Researcher: This site sets small hydrophobic side chains on strands beside an acidic loop, so a binder has to cover a greasy surface while accommodating negative charge. The target is a DUF370 domain-containing protein from Kineosporia, and the binder is a 92-residue minibinder.

Target sequence: MKRIDVLVCDEETVLALEFVYRSEDITVWFGNRTLAVMAREAFARWSLRGGDLIIDDLVFSSRGRAAHLTIDGRHTYVLAEATLADLAHHTRTGR

Starting binder: NLNSAKSSGELAKEIRKELIKIFDEGKKTGNPYELAKGIVKVFRLTKDSPYFDAKAFVEILRTLKEEYGFDHKMEKIVDLVIDLVEDRAAQQ

Co-folded model of the target and the binder:
């Protein structure tokens, strides 16, 4: 089980999220709240191909350069390119 | 003073002064979350100024990142806010 701290932001707010990797899935936490539980393969496909990935309370989207993370269909944050690369690596390697 | 700038050059000077304070504190504490919050605050306070220049803001951040020699976690935070500023500029 691997835990990765991820910061996302907009111009008002910086959020600290935790991505918890298990053998088959990734759980995304904000504090004690579970925002999503997603199959590792679904996140891997999205990270390679872009588009939208809609899982529980989260939407991951990519539009050219930057990725975005929308929470509760309302609050959209930037997910840094370097952070996404790290997440994709962990998703692919199983570690 | 960020609120009293009367040109793009004057605003950039004030932004740089505020960001230096934030980077100094970041070097002292090593806290990526507080560094991110500080930079985002300066961006939020200045982005709607008629004198705001997103390219200048990003150039200041890149220069300070190189000068301060942060570790990997701290450098990723500066890159996060650079990505934010560039994303917002592209929407306009």

Modeller: Every structure and outcome here is a computed prediction, with no binding measurement behind it. Each trial makes substitutions in the binder and is compared with the parent sequence, the best design so far.

Researcher: The first trial combines V40->R, L80->F and L84->R. V40, on helix 2, rests against target C9, E11 and V14. On helix 4, L80 covers target L7, V8, C9, V78 and A80, and L84 meets target C9 and D10. Good or bad for predicted binding?

Modeller: Very bad. The binder has no reliable placement. Larger side chains, some charged, probably crowd the patch around target C9, though no single substitution can be blamed.

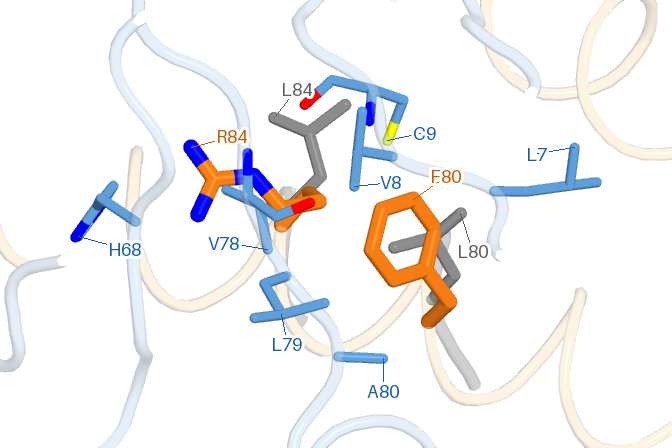
L80->F and L84->R overlaid on the parent's pose near target L7, C9 and V78, with old side chains gray, new ones orange and target residues blue. Here and below, any dashes link polar atoms that lie close in one sampled model; only those that persist from model to model count as bonds in the text.

Researcher: R44, on helix 2, lies against target E11 and forms a salt bridge with target E12. Is R44->Y predicted to improve on the parent sequence?

Modeller: No, it is a large step backward, leaving the docking uncertain. Tyrosine lacks the positive charge that likely suits this acidic loop.

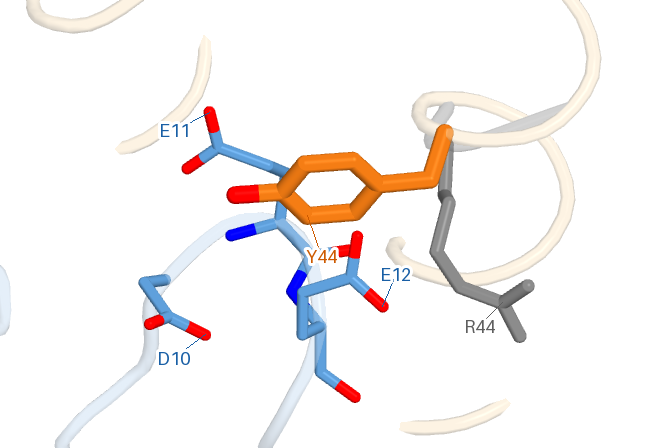
R44->Y overlaid on the parent's pose beside target D10, E11 and E12.

Researcher: S8 on helix 1 and I39 on helix 2 make no consistent target contact, while K76 on helix 4 pairs with target D86. Can S8->T, I39->R and K76->L together be regarded as beneficial?

Modeller: No, they are predicted to be highly detrimental, and no dependable complex emerges. Arginine at 39 might disturb the binder's own packing, but this trial cannot separate the substitutions.

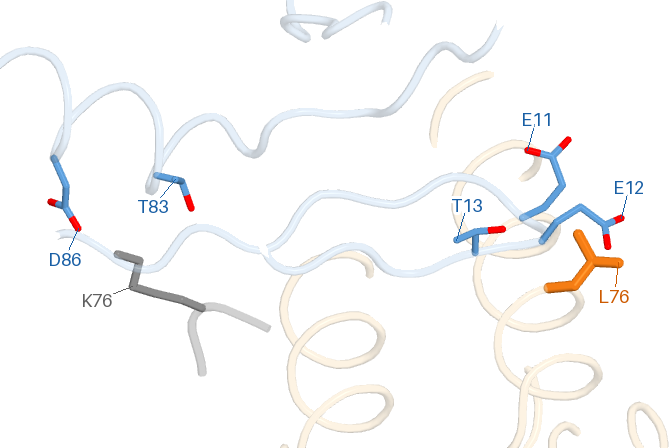
K76->L overlaid on the parent's pose, with target T83 and D86 among the residues drawn.

Researcher: K47, in a binder loop, leans on target E11. Say whether K47->F raises predicted binding.

Modeller: It doesn't; it lowers it sharply, and the binder's position becomes unclear. A neutral aromatic ring is probably a poor replacement for lysine beside a glutamate.

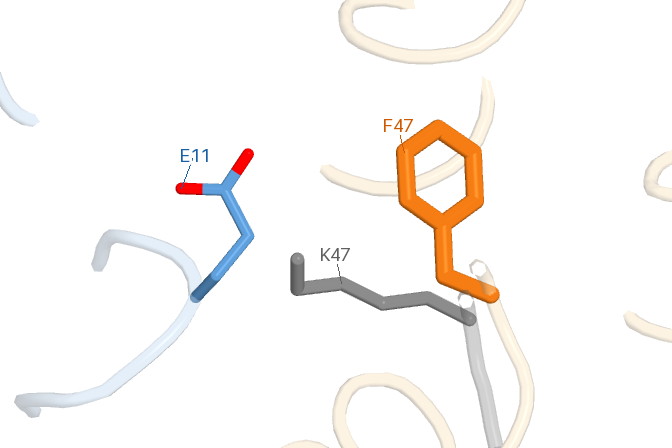
K47->F with target E11.

Researcher: K76->Y replaces the lysine that forms a salt bridge with target D86. True or false: this variant is predicted to bind less tightly than the parent sequence.

Modeller: True, much less tightly in the model. The salt bridge is gone, and the tyrosine only grazes target T83. It appears to give up an interaction without supplying useful packing in return.

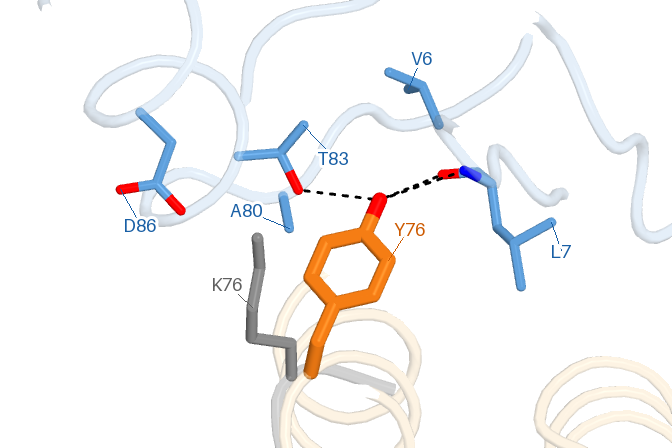
K76->Y with target L7, A80, T83 and D86.

Researcher: Binder L84 sits against target C9 and D10. What happens to predicted binding with L84->K?

Modeller: It gets much weaker, with no trustworthy pose. Despite the acidic residues nearby, this position seems to need leucine's hydrophobic fit more than a positive charge.

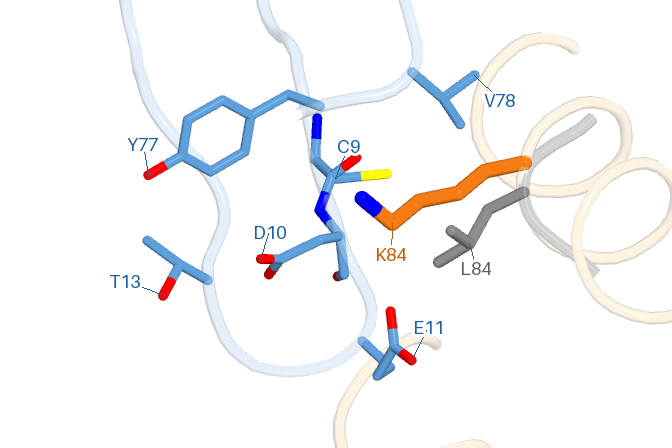
L84->K overlaid on the parent's pose near target C9, D10, E11 and V78.

Researcher: L84->Y puts a ring in place of that same leucine at target C9 and D10. Good or bad for predicted binding?

Modeller: Very bad, and the docking is again unresolved. Tyrosine may be too bulky and rigid, which suggests that shape matters here as well as hydrophobicity.

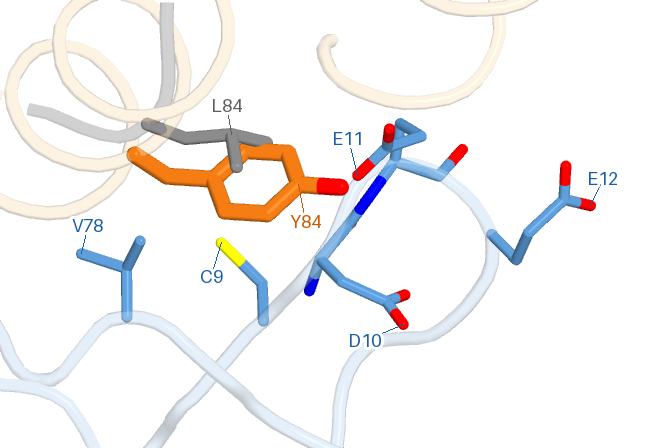
L84->Y overlaid on the parent's pose near target C9, D10, E11 and V78.

Researcher: K47->G removes the loop side chain that touches target E11. Is it a predicted improvement on the parent sequence?

Modeller: No, a big step backward, without a clear bound arrangement. Glycine and phenylalanine both remove the charge beside target E11, a plausible shared cause. Glycine may also loosen the loop.

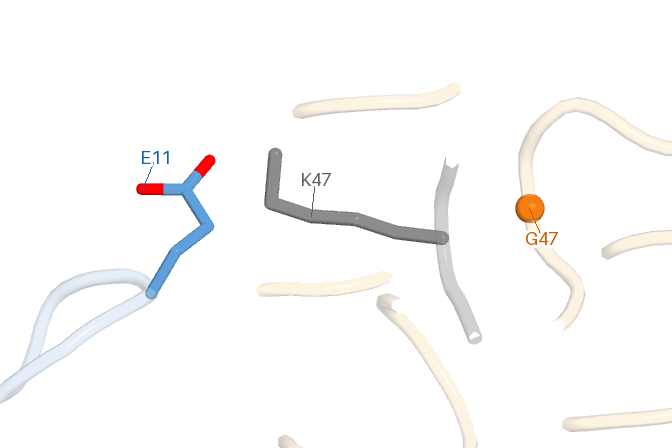
K47->G with target E11.

Researcher: Binder K47 touches target E11. On helix 4, I77 meets target L7, while D87 hydrogen bonds to target H68 and rests on target V78. Can K47->L, I77->L and D87->A together be regarded as beneficial?

Modeller: No, the prediction is strongly detrimental, and the binder cannot be placed with confidence. Losing K47 fits the other results there, but the reshaped side chain at 77 or the missing hydrogen bond at 87 could also contribute.

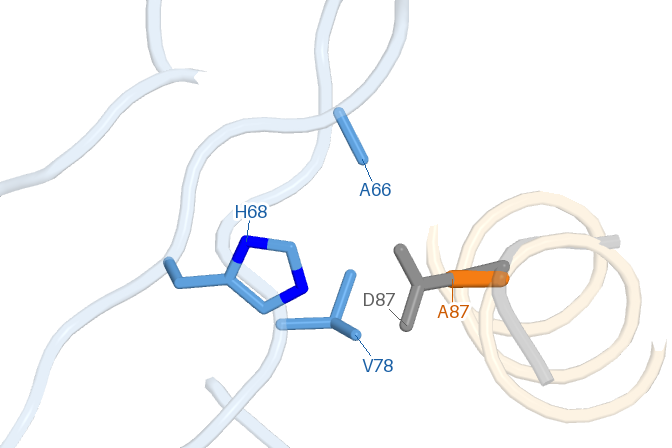
D87->A overlaid on the parent's pose near target A66, H68 and V78.

Researcher: On helix 2, P32 brushes target L7, while Y33 contacts target L7 and V14 and hydrogen bonds to the latter's backbone. Binder L80 spans target L7, V8, C9, V78 and A80. Say whether combining P32->M, Y33->L and L80->I raises predicted binding.

Modeller: It does, and all three enter the parent sequence. M32 still only brushes target L7, L33 keeps target V14 without the hydrogen bond, and I80 retains just target A80. Binder D83 also comes close to the like charge of target E81. These contacts do not explain the gain.

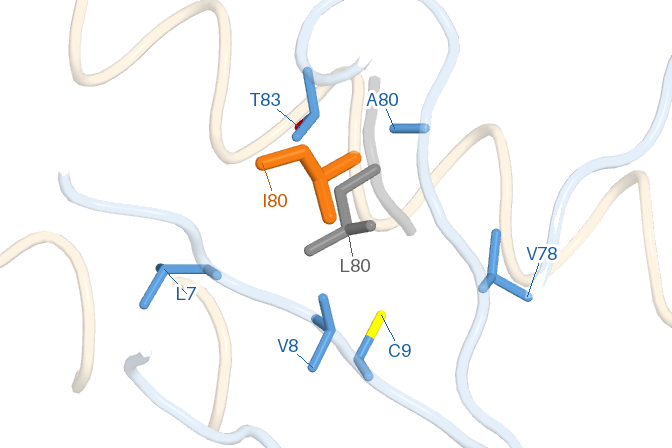
L80->I with target L7, V8, C9, V78 and A80.

Researcher: On helix 4, D83 touches target A80 and hydrogen bonds to the backbone of target E81, near its negative charge. L84 meets target C9 and D10, and R88 forms a salt bridge with target E11. True or false: D83->L, L84->M and R88->T together weaken predicted binding.

Modeller: True, by a wide margin. M84 additionally reaches target E11 and V78, but L83 keeps only target A80, T88 scarcely reaches target E11, and binder D87 leaves target V78. The lost hydrogen bond and salt bridge may outweigh the added packing, although neither loss is isolated.

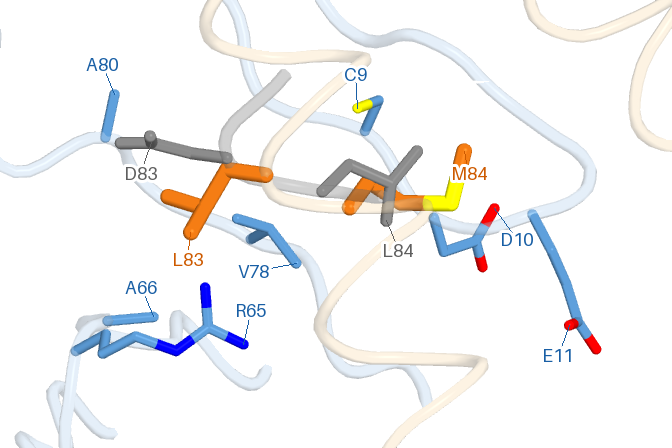
L84->M and D83->L with target C9, D10, E11, V78 and A80.

Researcher: Binder I80 now contacts only target A80. What happens to predicted binding with I80->L?

Modeller: It improves, and leucine is carried forward. It again spans target L7, V8, C9, V78 and A80. Binder V40 gains contact with target C9, and binder D83 no longer crowds the charge of target E81. Leucine branches farther from the backbone than isoleucine, which probably fits this patch better. The parent sequence now differs from the start only by P32->M and Y33->L, so that pair accounts for its advantage.

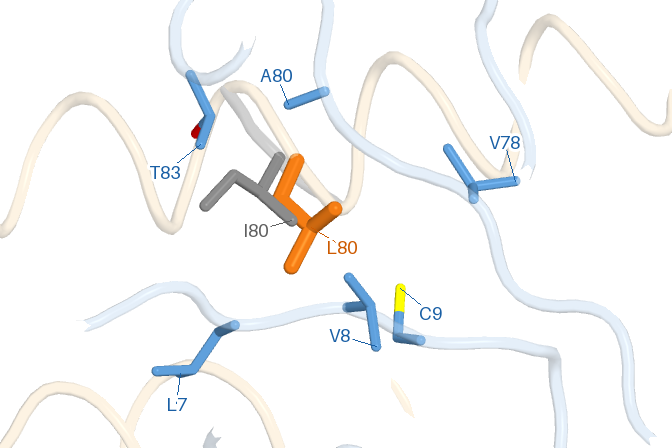
I80->L with target L7, V8, C9, V78 and A80.

Researcher: V40->R, now alone, replaces the valine against target C9, E11 and V14. Good or bad for predicted binding?

Modeller: Very bad. The arginine touches target E11 and hydrogen bonds to the backbone of target D10, but binder A36 and K37 lose target V14, and binder F43 loses target E11. The long side chain probably pushes helix 2 away from the surface.

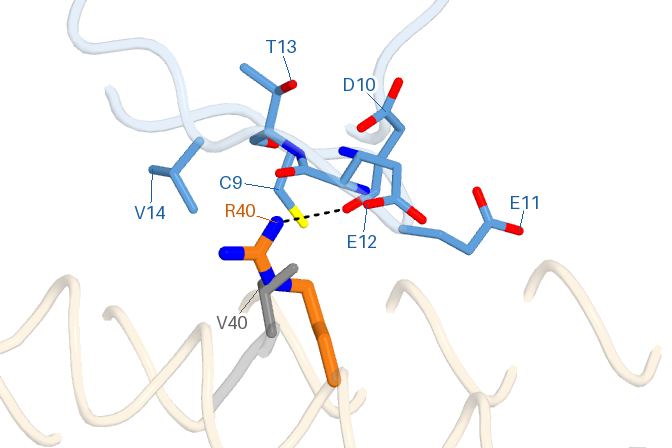
V40->R with target C9 through V14.

Researcher: In the current parent sequence, K76 touches target A82 and forms its salt bridge with target D86. Is K76->L alone a predicted improvement?

Modeller: Yes, an improvement, and it is kept. L76 retains target A82 without the salt bridge, while binder H72, D79 and D87 gain packing against target D86, A82 and A66, respectively. Leucine may let helix 4 settle in a way that the larger tyrosine does not, though their parent sequences differ. This also shifts suspicion in the earlier combination toward S8->T or I39->R.

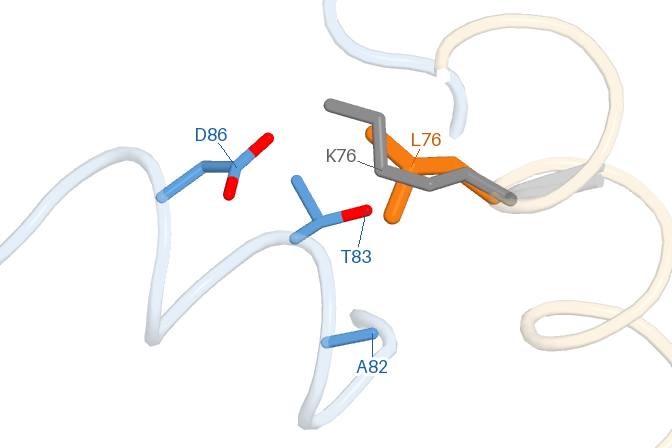
K76->L with target A82, T83 and D86.

Researcher: H72, on helix 4, rests against target D86 and hydrogen bonds to it. Can H72->R be regarded as beneficial?

Modeller: No, it is predicted to make little difference, so histidine stays. Arginine forms a salt bridge with target D86, apparently trading one polar interaction for another of similar worth.

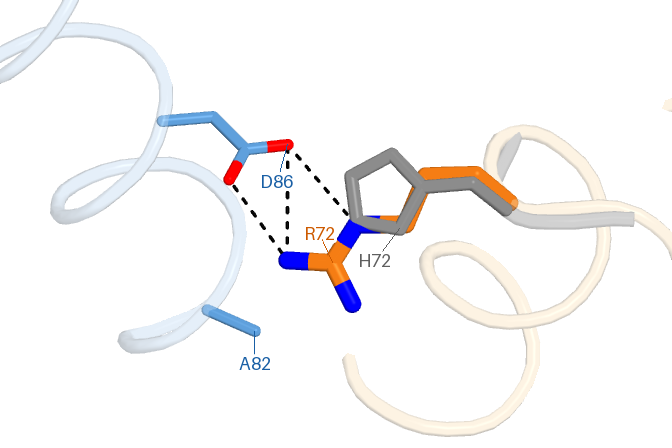
H72->R with target A82 and D86.

Researcher: K37, on helix 2, touches target V14. Binder L80 covers the patch around target L7 and V78, and binder D87 contacts target A66 and V78 and hydrogen bonds to target H68. Say whether combining K37->L, L80->G and D87->T raises predicted binding.

Modeller: It doesn't; it lowers it greatly, leaving no convincing complex. Glycine removes leucine's broad contact and may destabilize helix 4, but the other substitutions could share responsibility.

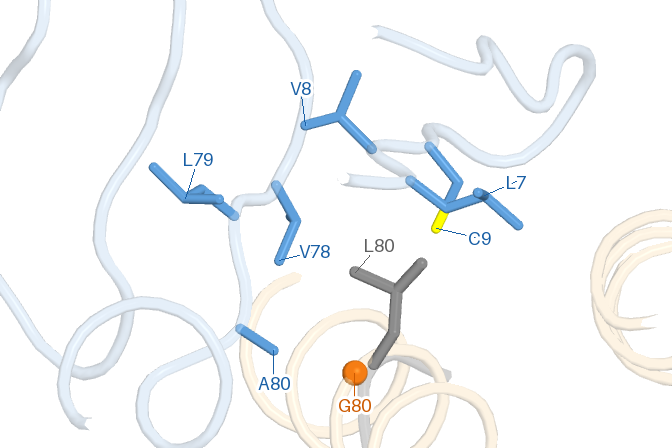
L80->G overlaid on the parent's pose near target L7, V8, C9, V78 and A80.

Researcher: Which design ranks best overall?

Modeller: The one carrying P32->M, Y33->L and K76->L. It is predicted to be far better than the start, with a confidently modelled interface.

Final binder: NLNSAKSSGELAKEIRKELIKIFDEGKKTGNMLELAKGIVKVFRLTKDSPYFDAKAFVEILRTLKEEYGFDHKMELIVDLVIDLVEDRAAQQ

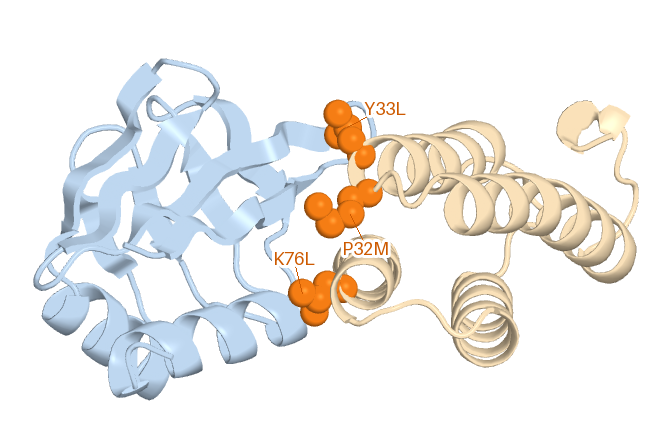
The final complex, with the target pale blue, the binder pale orange, and the side chains from P32->M, Y33->L and K76->L as orange spheres.

Researcher: What does this target want from a binder?

Modeller: The predictions favor a closely fitted aliphatic center: a small valine at binder position 40 and leucines at 80 and 84, gathered around target C9. They also favor leucine at 76 against target A82, and M32 with L33 as a pair, for reasons the contacts leave open.

Around that center, they favor keeping binder R44 and K47 positive beside target E11 and E12. The salt bridge from binder R88 and the hydrogen bonds from binder D83 and D87 look worth retaining, though that evidence comes from combined substitutions. Binder position 72 accepts histidine or arginine.

On the binder, the predictions argue against arginine at 40, isoleucine at 80, lysine or tyrosine at 84, tyrosine at 76, and removing the charge at 44 or 47. Positive charge seems useful where it faces the acidic loop, and costly where it displaces the hydrophobic center.